User: The target is a DUF2796 domain-containing protein from Thiothrix, possibly just one domain of it.

Target sequence: MNYPNILLSLCLALSASNLYADDHKHEHEEHGAHEHGAATLAIAVGEEGLEIMLESPAANIVGFEHAATTDADKQKLADAVKKLEAGAELFSMNTEAGCTLKSAEVISGLLGNATDAAGEAHNDMDVTWSFACTQPAELKEVAVKLFAAFPDGFQHIKAEWVTDKGASAVELDKDDTLKLTP

Starting minibinder: QDDEIRELAKEIKILIKRRRRANSPAPPDSSRRRRRERRRDRYAIFQKLMKLIREFVEELREERRSQ

Structure prediction before any mutation:
Amino acid sequence: MNYPNILLSLCLALSASNLYADDHKHEHEEHGAHEHGAATLAIAVGEEGLEIMLESPAANIVGFEHAATTDADKQKLADAVKKLEAGAELFSMNTEAGCTLKSAEVISGLLGNATDAAGEAHNDMDVTWSFACTQPAELKEVAVKLFAAFPDGFQHIKAEWVTDKGASAVELDKDDTLKLTP
Amino acid sequence: QDDEIRELAKEIKILIKRRRRANSPAPPDSSRRRRRERRRDRYAIFQKLMKLIREFVEELREERRSQ
């Protein structure tokens, strides 16, 4: 009589079907910045300045990933976008390089600007800041101020950078200055 | 290999230039469709840059380990 255990399994099997990590959920959690509190920051130094790119779950920035349906959610989203667009308050380069913010672009499913080509139903916020520098050869450092700007959001940021002299990476758990030249 | 690292660096520089061109202000009489297309192009370049920068960092890291 091995099937009395199947009746116990029947009750647990209904619960166990929820224990199957849905491939979609598993795949979703492993996409993008991977997990809540984590984000990737990439810096590319070119001939005219630098591009700074952030890939982050929206929760790190706005405190949620669902659609902004309440007035409170809409206000949080608007405030977060305004903070992100103020890139000169989020990143500082050494003054010798003469860098100024030229643009900031925020793309997210929460904003309705993540289209078919941009990846549908995206719960991330993807940000690009373009800085023009009058003396890009003088670039030595980038001070990152993201933790102070979003104090309840980011826990770990993987910062990666590429210059004409090489590339490197560091894991940040607080605001810090990235040294682009060893 | 040094040639692979040089090619990645070259490709990253090309994409930065493409991103900056696509980010210049749209002509005043641009259609909404053209503006949406330009945004899609910028986002495609964003995705490529994030991927290539990660690859470049990983290639240099592996090269250091083999020294």
């Amino acid at each position: 009589m091995n099937y009395p255990n199947i009746l116990l399994s029947l009750c647990l099997a209904l619960s166990a079907s929820n224990l199957y990590a849905d491939d979609h959920k598993h795949e979703h959690e492993e996409h993008g910045a991977h997990e809540h509190g984590a984000a990737t920051l990439a810096i590319a130094v070119g001939e005219e300045g630098l591009e700074i790119m952030l890939e982050s779950p929206a929760a790190n920035i706005v405190g949620f990933e669902h659609a902004a349906t309440t007035d409170a959610d809409k206000q949080k989203l608007a405030d977060a976008v305004k903070k992100l667009e103020a890139g000169a308050e989020l990143f500082s380069m050494n003054t010798e390089a003469g860098c100024t913010l030229k643009s900031a672009e925020v793309i997210s499913g929460l904003l309705g600007n993540a289209t078919d080509a941009a990846g549908e139903a995206h719960n991330d916020m993807d940000v690009t800041w373009s800085f023009a520098c009058t003396q890009p050869a003088e670039l030595k450092e980038v001070a990152v101020k993201l933790f102070a700007a979003f104090p309840d959001g980011f826990q770990h940021i993987k910062a990666e950078w590429v210059t004409d002299k090489g590339a490197s990476a560091v894991e940040l758990d607080k605001d810090d200055t990235l040294k682009l030249t060893p | 290999q040094d040639d692979e690292i040089r090619e990645l660096a070259k490709e990253i520089k090309i994409l930065i230039k493409r991103r900056r061109r696509a980010n210049s202000p749209a002509p005043p009489d641009s259609s909404r469709r053209r503006r949406r297309e330009r945004r899609r192009d910028r986002y495609a370049i964003f995705q490529k840059l994030m991927k290539l920068i990660r690859e470049f960092v990983e290639e240099l890291r592996e090269e250091r380990r083999s020294q």

How does this design sit?

Model: Two helices lie across the target's strands. The first pairs basic side chains with the target's E47, E51 and E105. The second lays hydrophobic residues over the target's A42, M53, V162 and A167, and reaches its D126 with a tyrosine. Every structure and outcome here is a prediction, not a laboratory measurement.

User: The first trial is I16V+R42A+L49I. Binder I16 touches target A44 and G46, R42 forms a salt bridge with target E105, and L49 rests on target M53. What happens?

Model: Predicted binding is reduced. V16 shifts to target E51, I49 keeps target M53, and the new alanine makes no steady contact. The lost salt bridge may matter, but the replacements are not separated. The start remains the incumbent, the best design so far.

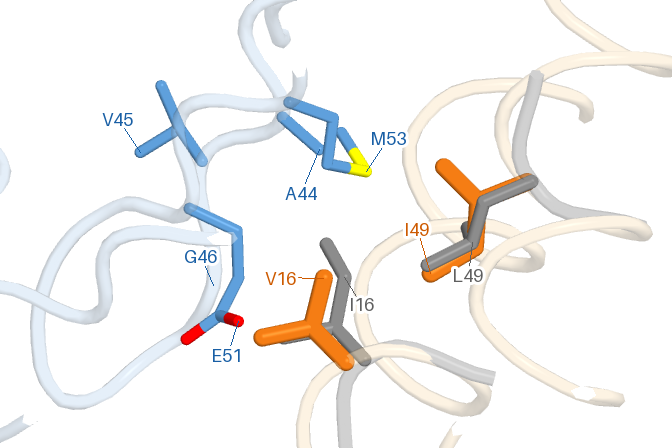
I16V and L49I near target A44, G46, E51 and M53, with old side chains gray, new ones orange and target residues blue. Here and below, any dashes link polar atoms that lie close in one sampled model; the text counts only contacts that most of the models share.

User: What about R40K+F46M+L60E? On the target, R40 contacts T115 and A117, F46 covers M53, L54 and D126, and L60 meets G166 and A167.

Model: The calculation strongly disfavors it. K40 and E60 only graze the target, and M46 loses target L54. Thinner packing at all three sites probably adds up.

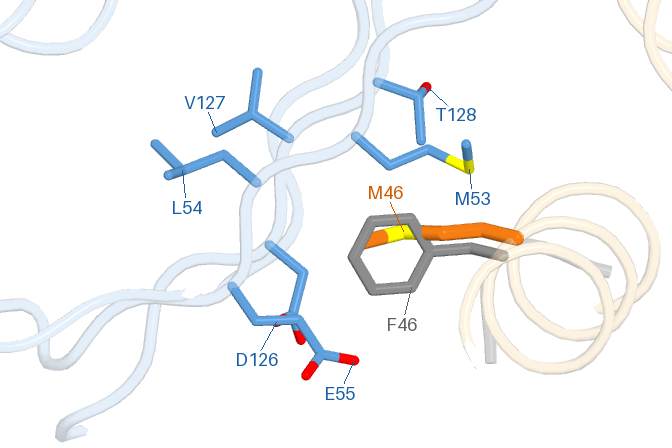
F46M beside target M53, L54 and D126.

User: And Y43T+I53M+F56M? Y43 hydrogen-bonds to target D126 and touches I107 and A118. I53 sits on target A42, E160 and V162, and F56 on target V162 and A167.

Model: It comes out far behind in the prediction. No reliable pose emerges, so contacts cannot explain it, though removing two aromatic rings plausibly costs packing.

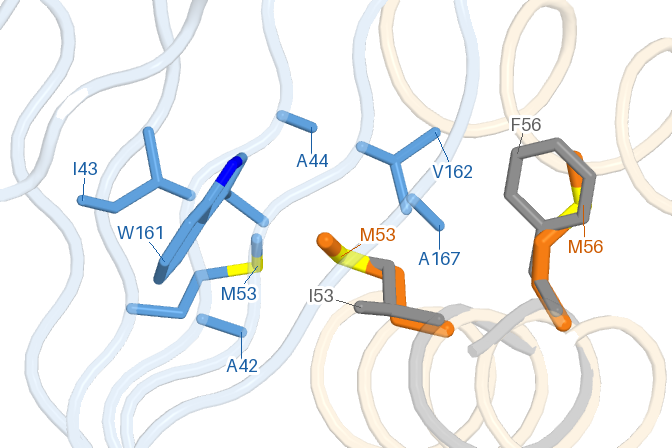
I53M and F56M near target A42, V162 and A167.

User: How does R19M fare? The arginine pairs with target E105 and lies against T128.

Model: It is predicted to impair binding. The pose shifts, M19 touches target E51 and T128, and binder N23 trades target S103 for E51. Methionine cannot form the salt bridge, which suggests this acidic area wants a positive charge.

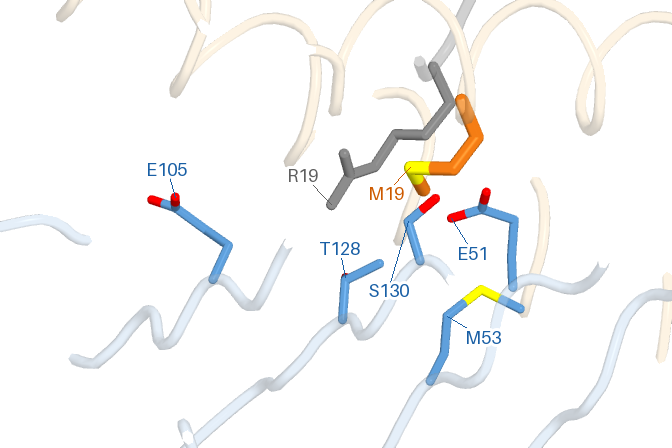
R19M among target E51, E105 and T128.

User: Next is R20M+R54E+F56W. R20 pairs with target E51, touches E48 and hydrogen-bonds to the backbone of L50 and F131. R54 brushes target E55 and E160, and F56 covers target V162 and A167.

Model: Predicted binding is greatly reduced, and the binder has no dependable placement. Losing R20's polar bonds, adding an acid near acids and enlarging the ring could each contribute.

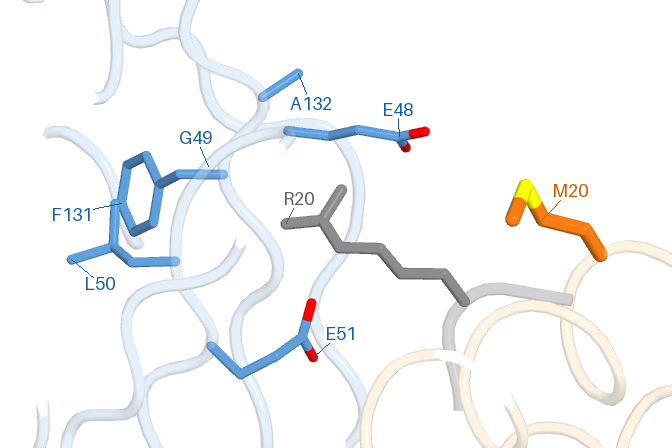
R20M near target L50, E51 and F131, with the variant laid onto the earlier design's pose.

User: What of I16V+K17Y+F46I? I16 lies on target A44 and G46, K17 pairs with target E47, and F46 contacts target M53, L54 and D126.

Model: This set is heavily disfavored by the calculation. The pose is too uncertain to read. Two side chains shrink and a charged partner disappears, but none can be singled out.

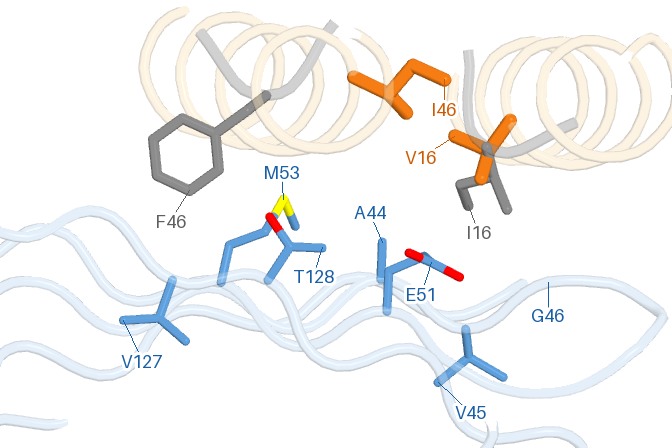
F46I and I16V near target A44, G46 and M53, with the variant laid onto the earlier design's pose.

User: Then there is M50K, where the methionine nestles against target T40, A42 and M53.

Model: It is predicted to impair binding severely. K50 hydrogen-bonds to target T40, pairs with E55 and still touches M53. However, both it and binder I53 lose target A42, and binder R19 loses its salt bridge to target E105. The new polar bonds apparently cannot repay the lost packing and the cost of partly burying a charge.

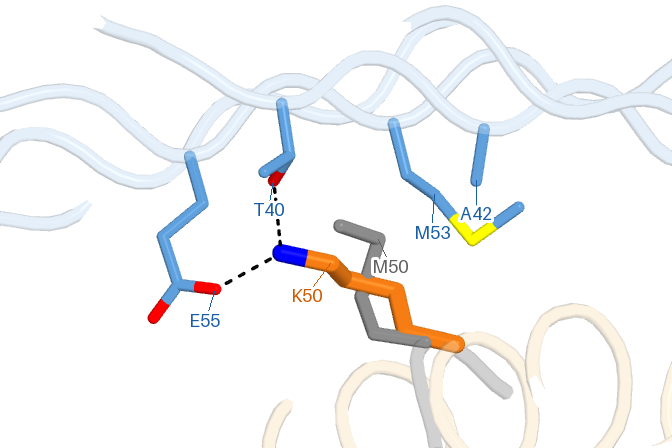
M50K beside target T40, A42, M53 and E55.

User: How about N23T+I53E+F56V? N23 hydrogen-bonds to target S103, while I53 and F56 together cover target A42, E160, V162 and A167.

Model: The variant falls far behind in the prediction, without a trustworthy pose. An acid on a largely hydrophobic patch beside target E160 is one suspect, and the missing ring is another.

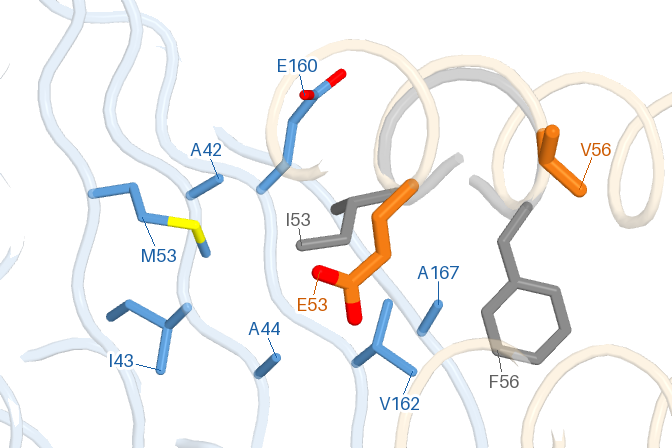
I53E and F56V near target A42, E160 and V162, with the variant laid onto the earlier design's pose.

User: What does F46R do? That ring lies on target M53, L54 and D126.

Model: Predicted binding is improved, and this becomes the incumbent. R46 still packs against target M53 and D126, and adds hydrogen bonds to T128 and the backbone of L54 and V127. Binder R19 also gains a salt bridge with target E51. Arginine's long stem probably replaces much of the ring's packing, while its tip satisfies polar groups that phenylalanine cannot.

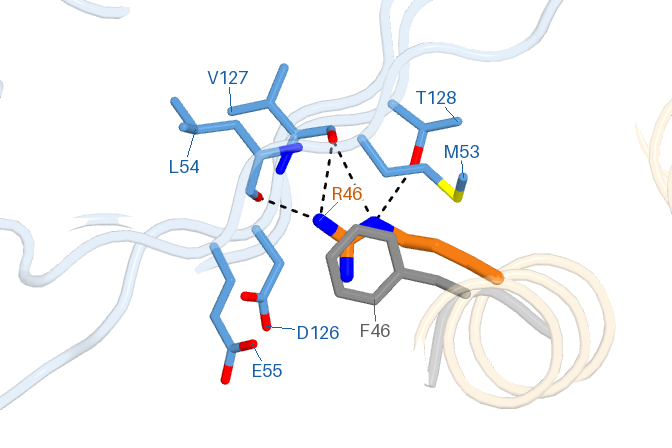
F46R among target M53, L54, D126, V127 and T128.

User: With R46 in place, what about N23R? The asparagine hydrogen-bonds to target S103.

Model: Predicted binding is essentially unchanged, so N23 stays. Arginine makes a hydrogen bond to the same serine, and its charge seems to add little.

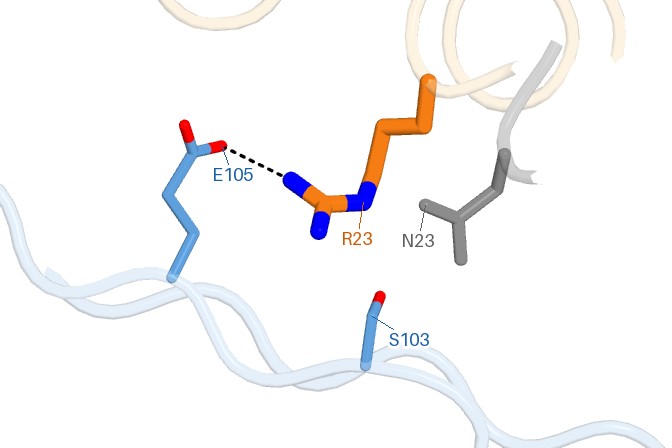
N23R near target S103 and E105.

User: And I53V? In the incumbent, I53 touches target A44, E160, W161 and V162.

Model: The two come out about level in the prediction, and I53 stays. The pose shifts, with valine exchanging target A44 for A42 and keeping the rest. A slightly smaller branched side chain appears adequate.

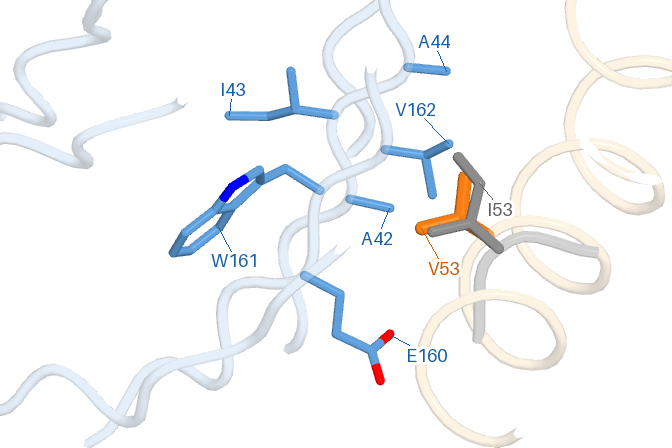
I53V near target A42, A44 and V162, with the old binder laid onto the new pose.

User: Now comes Q1M+A26M+L60Y. Q1 and A26 are loop residues with no steady target contact, and L60 rests on target A167.

Model: The calculation favors it, and all three replacements enter the incumbent. Y60 spans target G166 and A167, M1 skims target D164, and M26 has no stable partner. Binder R54 gains contact with target E160, while binder R61 leaves the like-charged target K158 and hydrogen-bonds to the backbone of A169. A broad ring may suit these small residues, but its contribution is not isolated.

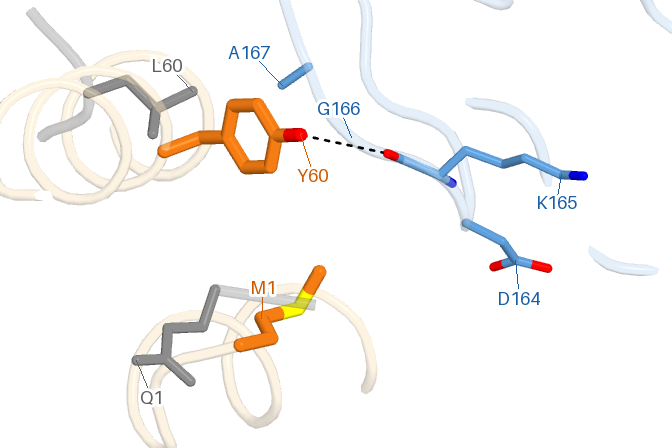
L60Y and Q1M near target D164, G166 and A167.

User: What about R64K, where the arginine has no lasting contact with the target?

Model: There is no appreciable change in predicted binding, and R64 is kept. Lysine finds no steady partner either, as might be expected of a conservative replacement outside the interface.

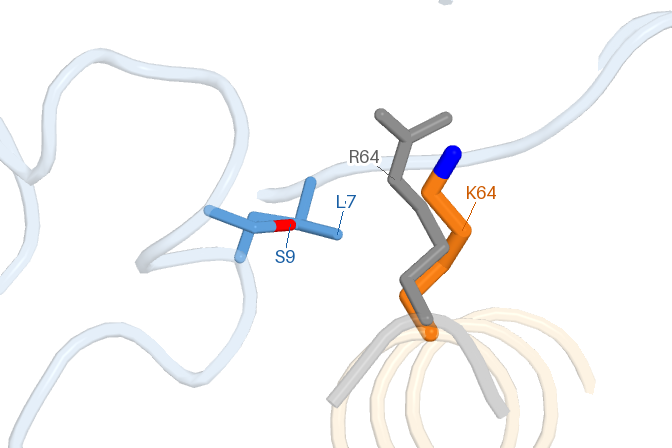
R64K with target L7 and S9.

User: How does K13Y+R42H+I53V do? K13 now forms a salt bridge with target D164, and R42 with target E105. I53 contacts target A42, A44, E160 and V162.

Model: Predicted binding is sharply reduced. Y13 moves onto target G46 and E47, H42 only hydrogen-bonds to target E105, and binder R19 also loses its salt bridge there. V53 keeps the same partners and was tolerated earlier, so the lost charge pairs are the likelier cause.

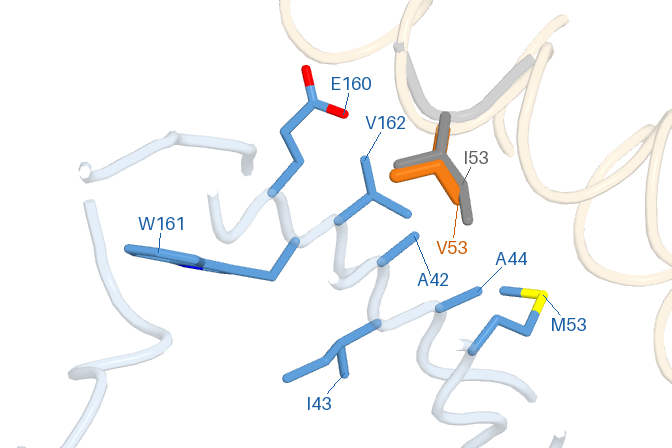
I53V among target A42, A44, E160 and V162.

User: And I53V alone on this incumbent, where I53 has those same target contacts?

Model: The calculation rates it about equal, so I53 remains. Valine loses target A44 but holds A42, E160 and V162. This supports attributing the previous drop to K13Y, R42H or both.

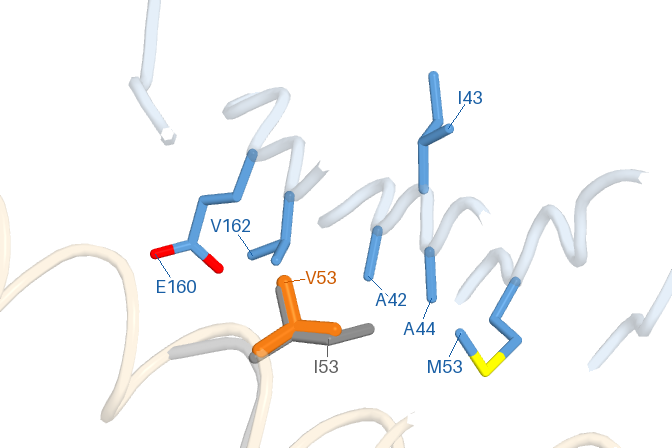
I53V beside target A42, A44, E160 and V162.

User: Which design is best overall?

Model: The one carrying Q1M+A26M+F46R+L60Y. Its predicted binding is greatly improved over the start, and its interface is modelled with confidence.

Final sequence: MDDEIRELAKEIKILIKRRRRANSPMPPDSSRRRRRERRRDRYAIRQKLMKLIREFVEEYREERRSQ

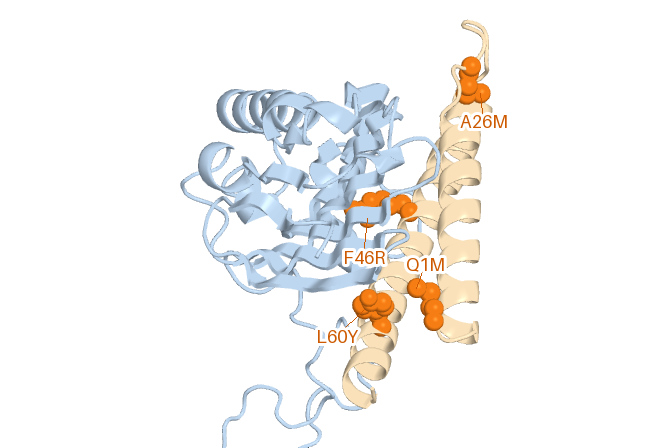
The final complex, with the target pale blue, the binder pale orange and side chains that differ from the start as orange spheres.

User: What does this target want from a binder?

Model: The predictions favor positive charges facing its acidic residues: binder K13 at target D164, K17 at target E47, R19 and R20 at target E51, and R19 and R42 at target E105. Of these, only R19 is tested alone. At binder position 46 they favor arginine, which both packs and hydrogen-bonds, alongside Y43 at target D126.

Over the target's A42, M53, V162 and A167, the favored design stays hydrophobic, with methionine at binder position 50, isoleucine or valine at 53, and aromatic rings at 56 and 60, although the evidence for the rings comes from combined replacements. Binder positions 23 and 64 tolerate the replacements tried.

The predictions argue against removing the charge at binder position 19 or putting lysine at 50 and, less certainly, against breaking the other salt bridges or introducing acids along the hydrophobic stretch. They favor a new charge where it adds hydrogen bonds while preserving most of the packing.